# Substitutions in a minibinder against a DUF2750 domain-containing protein

The starting design was a 69-residue minibinder that laid a strand and two helices against a DUF2750 domain-containing protein from Alteromonadaceae.

Target sequence: MQTLDELISLPYERRKQAFVNIIKDTHELWILADQDGAVMLVAEDEDCIPVWPSKETAEVWQDSEWQNCTPRCIKVKDWQERWTNGMLEDDLCVVVFPVPGESAMTMFPDEFDAMLSPP

Starting design: RARSRKRRGGGLRRKFADEVSDPIKALSLRYYVYANEAETEEEYEELYREYLERKAEIREMEAARAAAR

Predicted starting complex, target first:
Amino acid sequence: MQTLDELISLPYERRKQAFVNIIKDTHELWILADQDGAVMLVAEDEDCIPVWPSKETAEVWQDSEWQNCTPRCIKVKDWQERWTNGMLEDDLCVVVFPVPGESAMTMFPDEFDAMLSPP
Amino acid sequence: RARSRKRRGGGLRRKFADEVSDPIKALSLRYYVYANEAETEEEYEELYREYLERKAEIREMEAARAAAR
């Protein structure tokens, strides 16, 4: 498995591929949360929940204004069963493996689930 | 206490709970995390039932305000 420094230096398409490969192996994904719940980002005028392939990749964001957030592990099955439909109802998107200082692309939650369940 | 917000390159910025005007969305963001931390299926089912009840209460309040116009 690639190191943290290698992963965060990848361009977006390679980070997305790495995310998929890692969570297919671990069956877990990571978010950040505080006392108000899951942390949100605004990307391209969309409210999004960022997701990461590991605790360490989420922790990169715990610098300065994010230091009150903690990483939380979510089983992929629980995400697909418990998060996806609610996020669609609430107009929330997913941002896969964002890195500070880089632009990101959003996905609809059902598109994200399809990405995790390849052919 | 006003929070300082800085744009992180590429148009990403953090959105805080006090910026969420939809009370159902704010409730859902908390619920997802609580439900994820449930240790048993019974605990999860209780949290989900409470979540649905809170959503229904919010919807009733919004409907009552609209009807009062």

The binder's strand paired with the target backbone at Met40 and Val42. Its first helix covered target Ile49, Trp83 and Met87, and its second formed salt bridges with target Arg82 and Glu89. All structures and binding outcomes here were computed, not measured.

## Arg14→Tyr and Tyr32→His

Arg14, on the binder's strand, formed a salt bridge with target Asp34 and touched Val39, Glu65 and Trp66. Tyr32, in the first helix, lay against target Trp83, Gly86 and Met87 and hydrogen-bonded to Asp90. The variant was expected to be a stronger binder and became the running best. Tyr14 rested on target Leu41 and Trp66, while His32 kept target Trp83 and Gly86. A ring may suit the nonpolar patch beside the strand, though either substitution could be responsible.

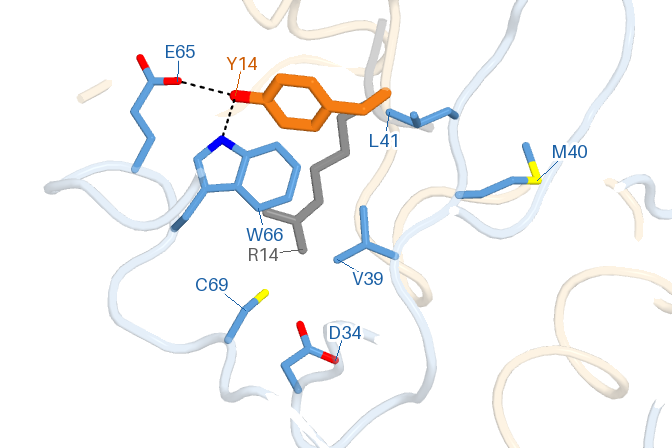
Arg14→Tyr, with the old side chain gray, the new one orange, and target residues including Leu41 and Trp66 blue. These views use one predicted model apiece and draw its polar contacts as dashes; a bond that most other predictions lack is treated as absent in the text.

## Arg1→Lys

Arg1, at the binder's tip, had no lasting target contact. Predicted binding was essentially unchanged, and the running best stood. Lysine likewise found no partner, probably explaining the indifference.

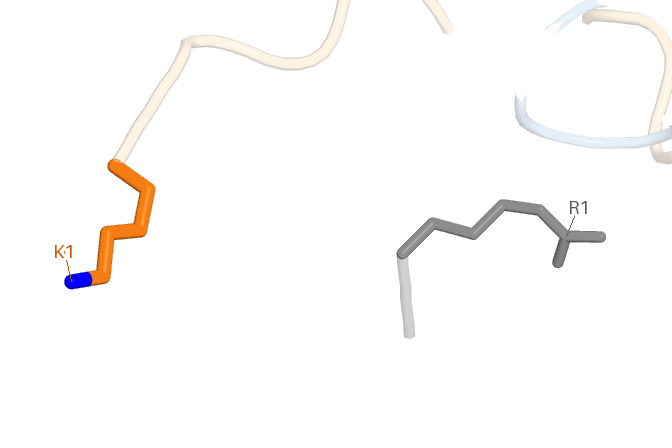
Arg1→Lys, overlaid, with no target residue close enough to draw.

## Arg13→Glu

Binder Arg13 touched target Val42 and paired with its backbone. With glutamate there, the design was expected to bind about as well, and it was not kept. Both contacts survived, suggesting that backbone pairing mattered more than charge.

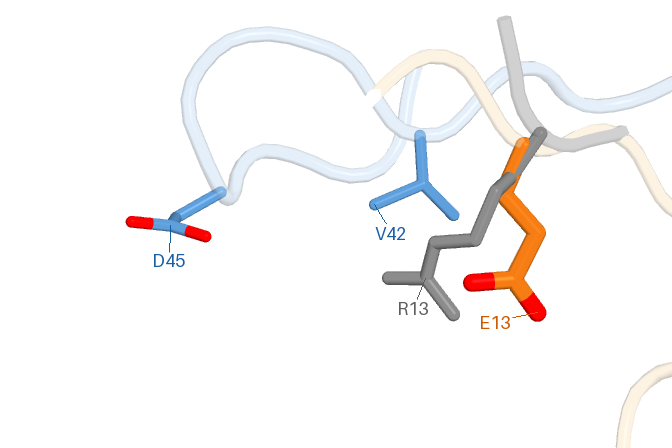
Arg13→Glu beside target Val42 and Asp45.

## Arg1→Lys and Lys55→Gly

Arg1 was free of the target, whereas Lys55, in the second helix, formed salt bridges with target Glu89 and Asp90. A weaker binder than the running best was expected. Neither new residue held a contact. Since Arg1→Lys alone was neutral, glycine was the likely cause, removing charge pairing and perhaps loosening the helix.

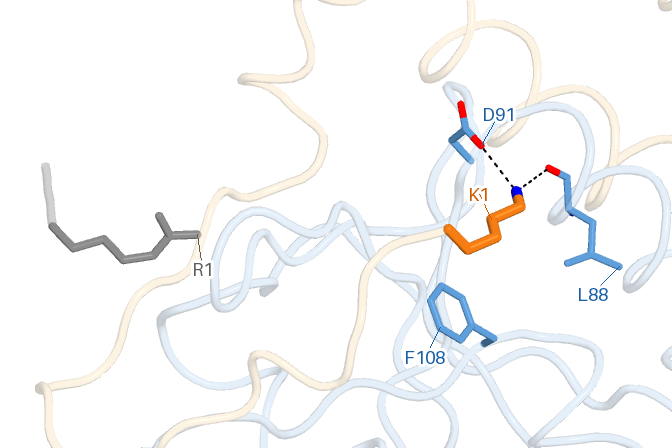
Arg1→Lys, overlaid, with target Leu88, Asp91 and Phe108.

## Leu12→Glu and His32→Phe

Leu12, just before the binder's strand, touched target Ser103 and Ala104, and His32 met target Trp83 and Gly86. This pair was expected to make a weaker binder and was dropped. Glu12 only grazed target Val42, while Phe32 added target Met87. The extra helix contact may not have offset the looser loop, but the effects were not separated.

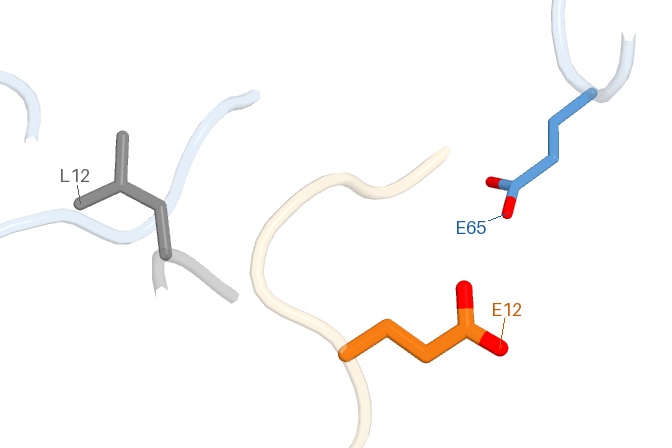
Leu12→Glu, overlaid, with target Glu65.

## Phe16→Leu

Phe16, in the loop after the binder's strand, nestled against target Val39, Trp66 and Cys69. Leucine gave what was expected to be a stronger binder, the new running best. It only brushed those residues, but binder Leu12, Tyr14 and Lys15 gained contacts with target Ala43, Glu65 and Met40, respectively. The smaller side chain may have let the strand settle closer.

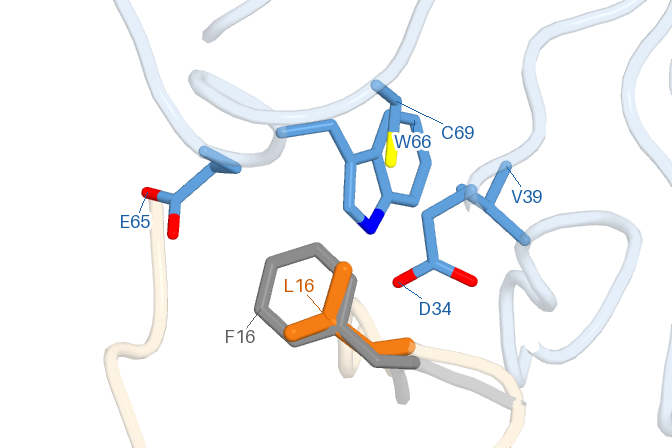
Phe16→Leu near target Val39, Trp66 and Cys69.

## Arg8→Asn and Tyr44→Leu

Arg8, in the binder's opening loop, had no stable partner, while Tyr44, in the second helix, leaned on target Arg82. The variant was set aside, as it was expected to be a weaker binder. Asn8 made a backbone hydrogen bond to target Ser103, but Leu44 scarcely reached target Arg82, and Tyr14 left target Trp66. Lost aromatic packing may have outweighed the gains.

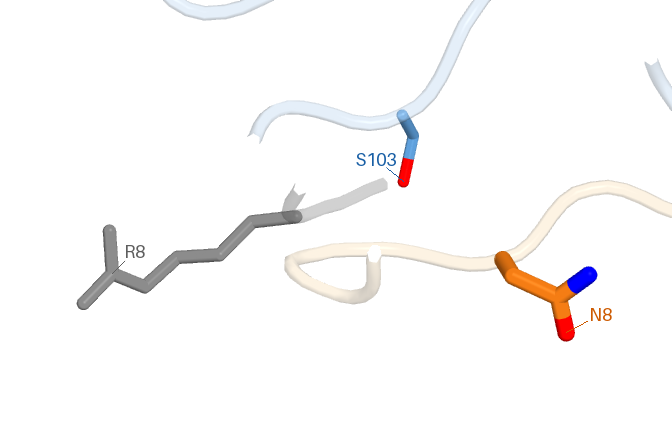
Arg8→Asn, overlaid, beside target Ser103.

## Arg5→Tyr

Arg5, also in the opening loop, made no persistent contact. Tyrosine was expected to yield a weaker binder and was not retained. It reached target Leu41, Ala43 and Ala104, while binder Leu12 lost target Leu41. The ring may have competed for a surface the binder already used.

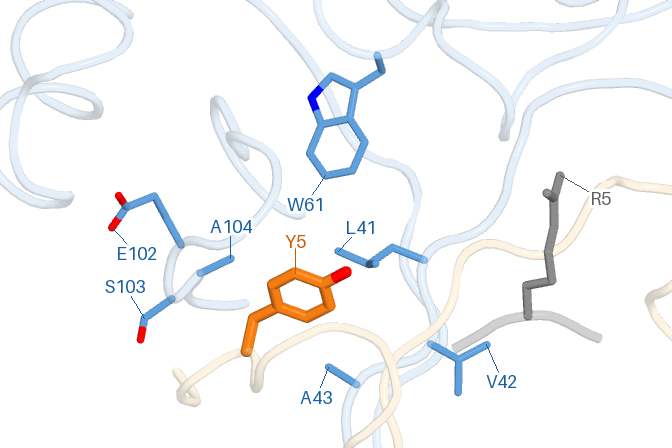
Arg5→Tyr, overlaid, with target Leu41, Ala43 and Ala104.

## Tyr14→Arg and His32→Phe

Binder Tyr14 sat among target Leu41, Trp61, Glu65 and Trp66, and His32 against target Trp83 and Gly86. The expectation was a far weaker binder than the running best. Arg14 regained the salt bridge with target Asp34 but lacked Leu41 and Trp61, and Phe32 added target Ile49 and Met87. Aromatic packing at 14 may be worth more than the charge pair, although bulk at 32 could also have hurt.

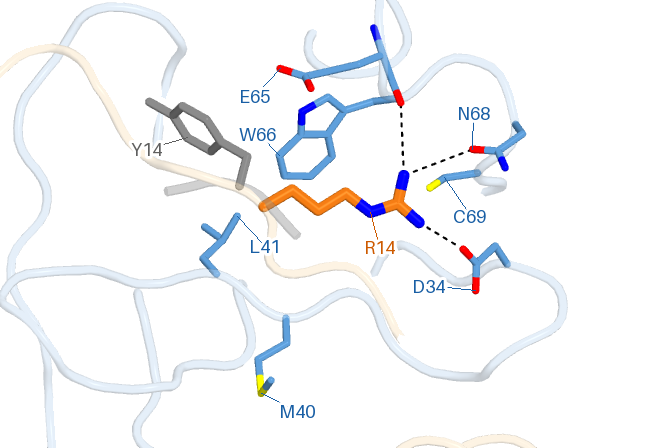
Tyr14→Arg among target Asp34, Leu41 and Trp66.

## Lys25→Arg and Leu29→Arg

In the first helix, Lys25 formed a salt bridge with target Asp47, and Leu29 fitted against target Ala38, Met40 and Ile49. This variant was expected to be a much weaker binder and was discarded. Arg25 kept the bridge, but Arg29 left target Ile49 and reached Asp34, and the binder shifted. Putting charge at a hydrophobic contact was plausibly the larger problem.

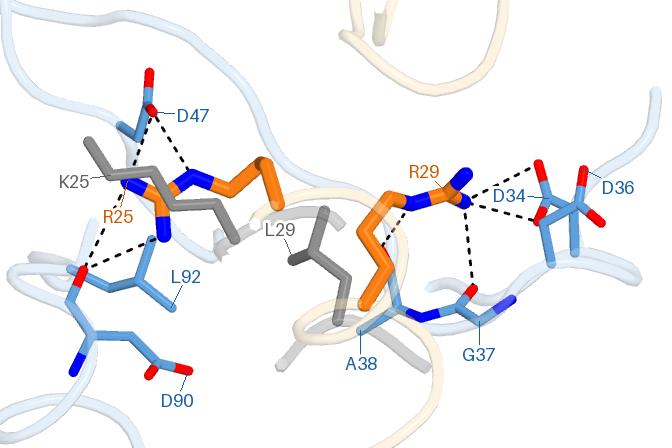
Lys25→Arg and Leu29→Arg with target Asp34, Ala38 and Asp47.

## Asn36→Leu

Asn36, in the first helix, hydrogen-bonded to the backbone of target Cys73 and touched Ile74 and Trp83. The running best stayed, since leucine was expected to make a weaker binder. It kept the packing and added target Arg72, but could not form the hydrogen bond, which probably accounted for the loss.

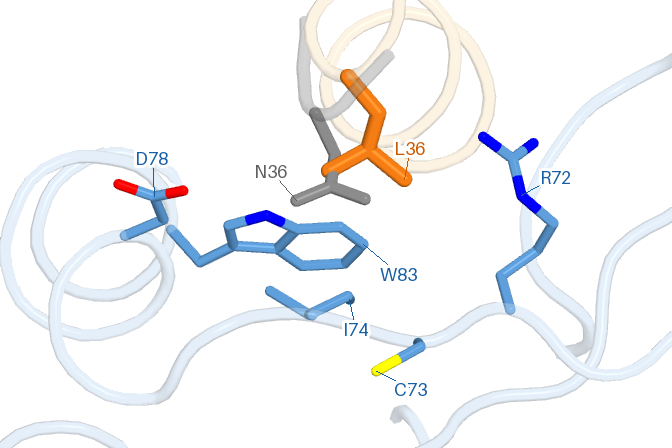
Asn36→Leu beside target Cys73, Ile74 and Trp83.

## Arg30→Ile

Arg30, in the same helix, lay against target Asp36. Expected to be a weaker binder, the isoleucine variant was not kept. Ile30 still touched that aspartate, so losing positive charge near it may have mattered. Binder Leu12 also lost contacts, for no evident local reason.

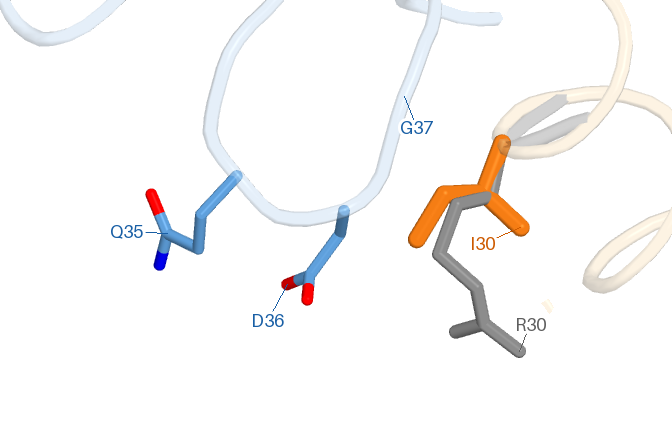
Arg30→Ile near target Gln35, Asp36 and Gly37.

## Leu12→Glu and Arg13→Glu

Binder Leu12 touched target Leu41, Ala43, Ser103 and Ala104, and Arg13 paired with target Val42. Together the glutamates were expected to make a stronger binder, which became the running best. Glu12 kept most of the packing and hydrogen-bonded to the backbone of target Ala104, while Glu13 preserved the pairing. That new bond may have helped, but Glu12 had not formed it alongside Phe32, so any benefit seemed to depend on context.

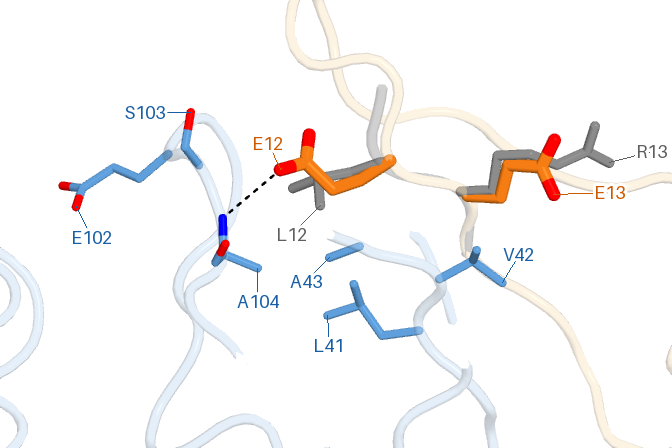
Leu12→Glu and Arg13→Glu with target Leu41, Val42 and Ala104.

## Val20→Ala and Arg59→His

Val20, in the loop before the first helix, touched target Met40, and Arg59, in the second helix, skimmed target Glu89 and Asp90. The result was expected to be a weaker binder than the running best. Neither replacement held a contact, so lost packing, lost charge attraction or both may have contributed.

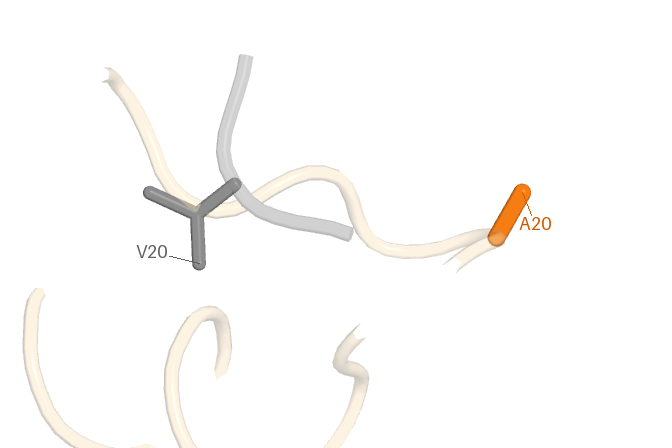
Val20→Ala, overlaid, with no target residue within drawing range.

## Glu12→Lys and Ile24→Phe

Binder Glu12 hydrogen-bonded to target Ala104, and Ile24, in the first helix, rested on target Asp90. A weaker binder was expected, and neither substitution was kept. Lys12 disengaged, Phe32's helix neighbours aside, and Phe24 hardly met target Asp90. Binder Glu13 and Lys15 lost packing against target Val42, suggesting a loosened strand.

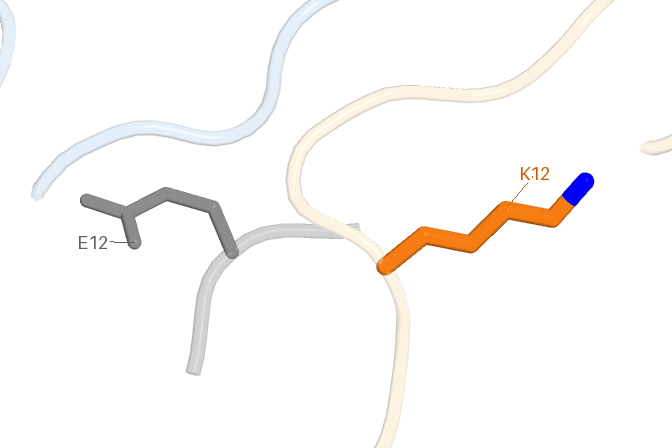
Glu12→Lys, overlaid, with no target residue near enough to show.

## Val20→Asp and His32→Trp

Binder Val20 contacted target Met40, and His32 contacted target Trp83 and Gly86. Compared with the running best, this was expected to be a far weaker binder. Asp20 lost its contact, Trp32 extended to target Ile49, Met87 and Leu92, and the binder moved, bringing its Asp22 near target Asp47. Crowding and charge repulsion were both plausible causes.

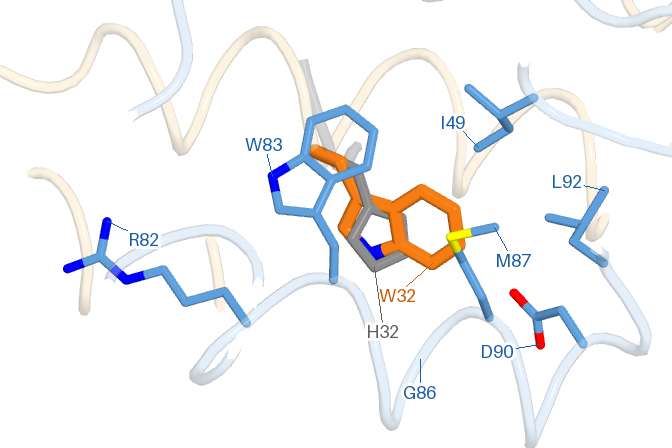
His32→Trp among target Ile49, Trp83, Met87 and Leu92.

## Ala17→Gln and Glu37→Asp

Ala17, in a binder loop, sat against target Asp36 and Gly37, while Glu37, in the first helix, formed a salt bridge with target Arg72. The pair was expected to give a weaker binder and was dropped. Asp37 kept the bridge, but Gln17 moved to target Met40 and Val42 as the binder repositioned. Glutamine may have been too large for alanine's place.

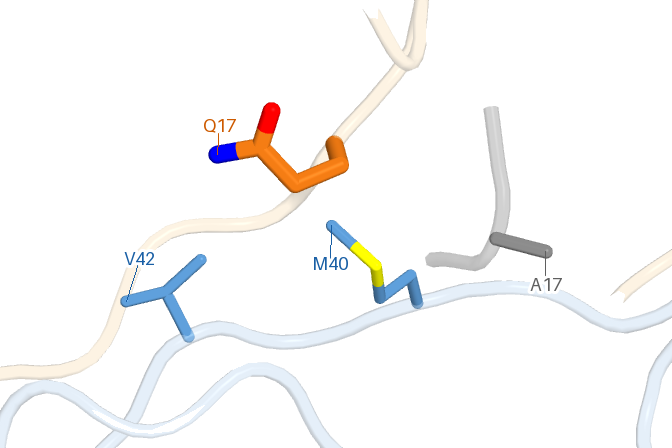
Ala17→Gln, overlaid, beside target Met40 and Val42.

## Tyr44→Glu and Tyr51→Arg

In the second helix, Tyr44 lay along target Arg82, and Tyr51 hydrogen-bonded to target Asp90. A much weaker binder was expected, leaving the running best in place. The complex could not be modelled reliably, so no new contacts could explain the result.

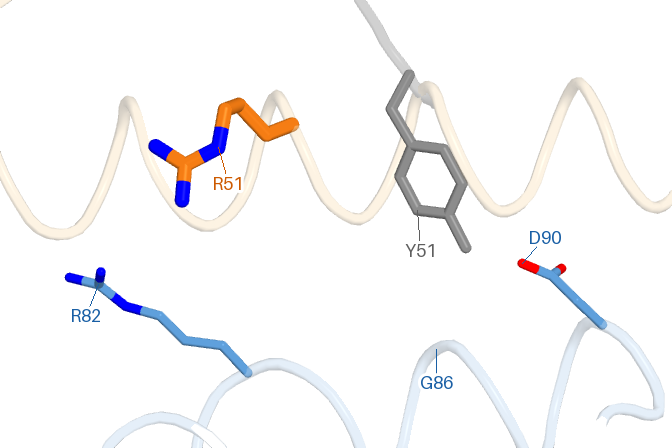
Tyr51→Arg, laid onto the earlier pose, with target Arg82, Gly86 and Asp90.

## Arg7→Ala and Asp18→Glu

In the binder's loops, Arg7 had no regular partner, and Asp18 touched the like-charged target Asp36. The variant was expected to be neither a stronger nor a weaker binder, and was not adopted. Ala7 stayed free and Glu18 remained near that aspartate, presumably leaving any repulsion unrelieved.

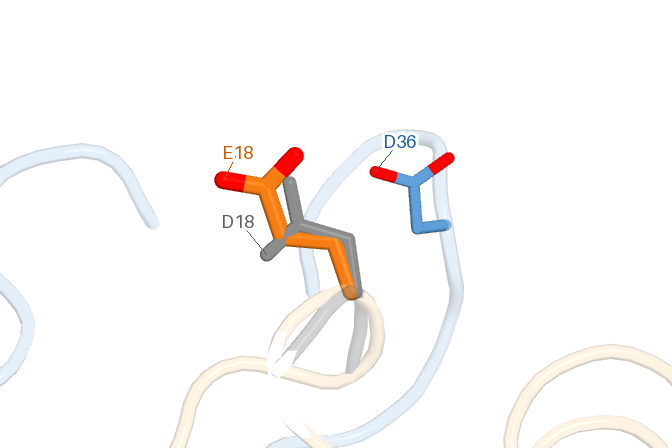
Asp18→Glu beside target Asp36.

## Leu12→Glu, Arg13→Glu, Arg14→Tyr, Phe16→Leu and Tyr32→His

The best design overall carried these five substitutions. Its interface was confidently modelled, and it was expected to be a far stronger binder than the start.

Final design: RARSRKRRGGGEEYKLADEVSDPIKALSLRYHVYANEAETEEEYEELYREYLERKAEIREMEAARAAAR

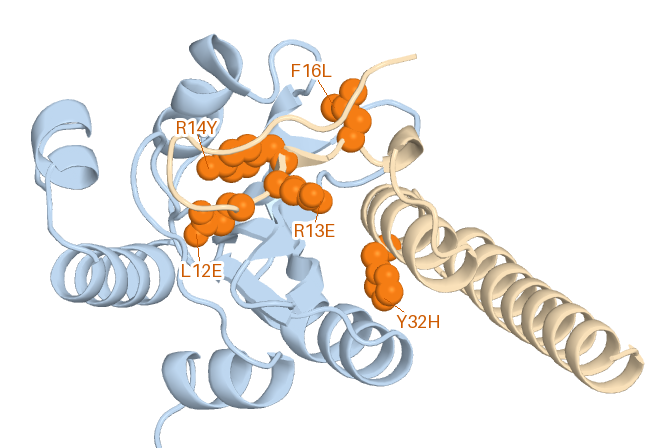
The final complex, with the target pale blue, the binder pale orange and the substituted side chains as orange spheres.

The predictions favored a binder strand paired with target Met40 and Val42, with tyrosine at 14 against target Leu41 and Trp66, and leucine over phenylalanine at 16. Glutamate at 12 was favored alongside glutamate at 13. In the first helix, they favored hydrogen-bonding Asn36 and Arg30 near target Asp36, and in the second, Lys55 facing target Glu89 and Asp90.

Evidence from paired substitutions, and thus less certain, supported the binder's small Ala17, nonpolar Val20 and Leu29, compact His32, and tyrosines at 44 and 51. The predictions disfavored variants with larger rings at 32, charge at 29, or a tyrosine at 5 intruding beside the strand. Added contacts often brought no predicted gain when established ones were lost.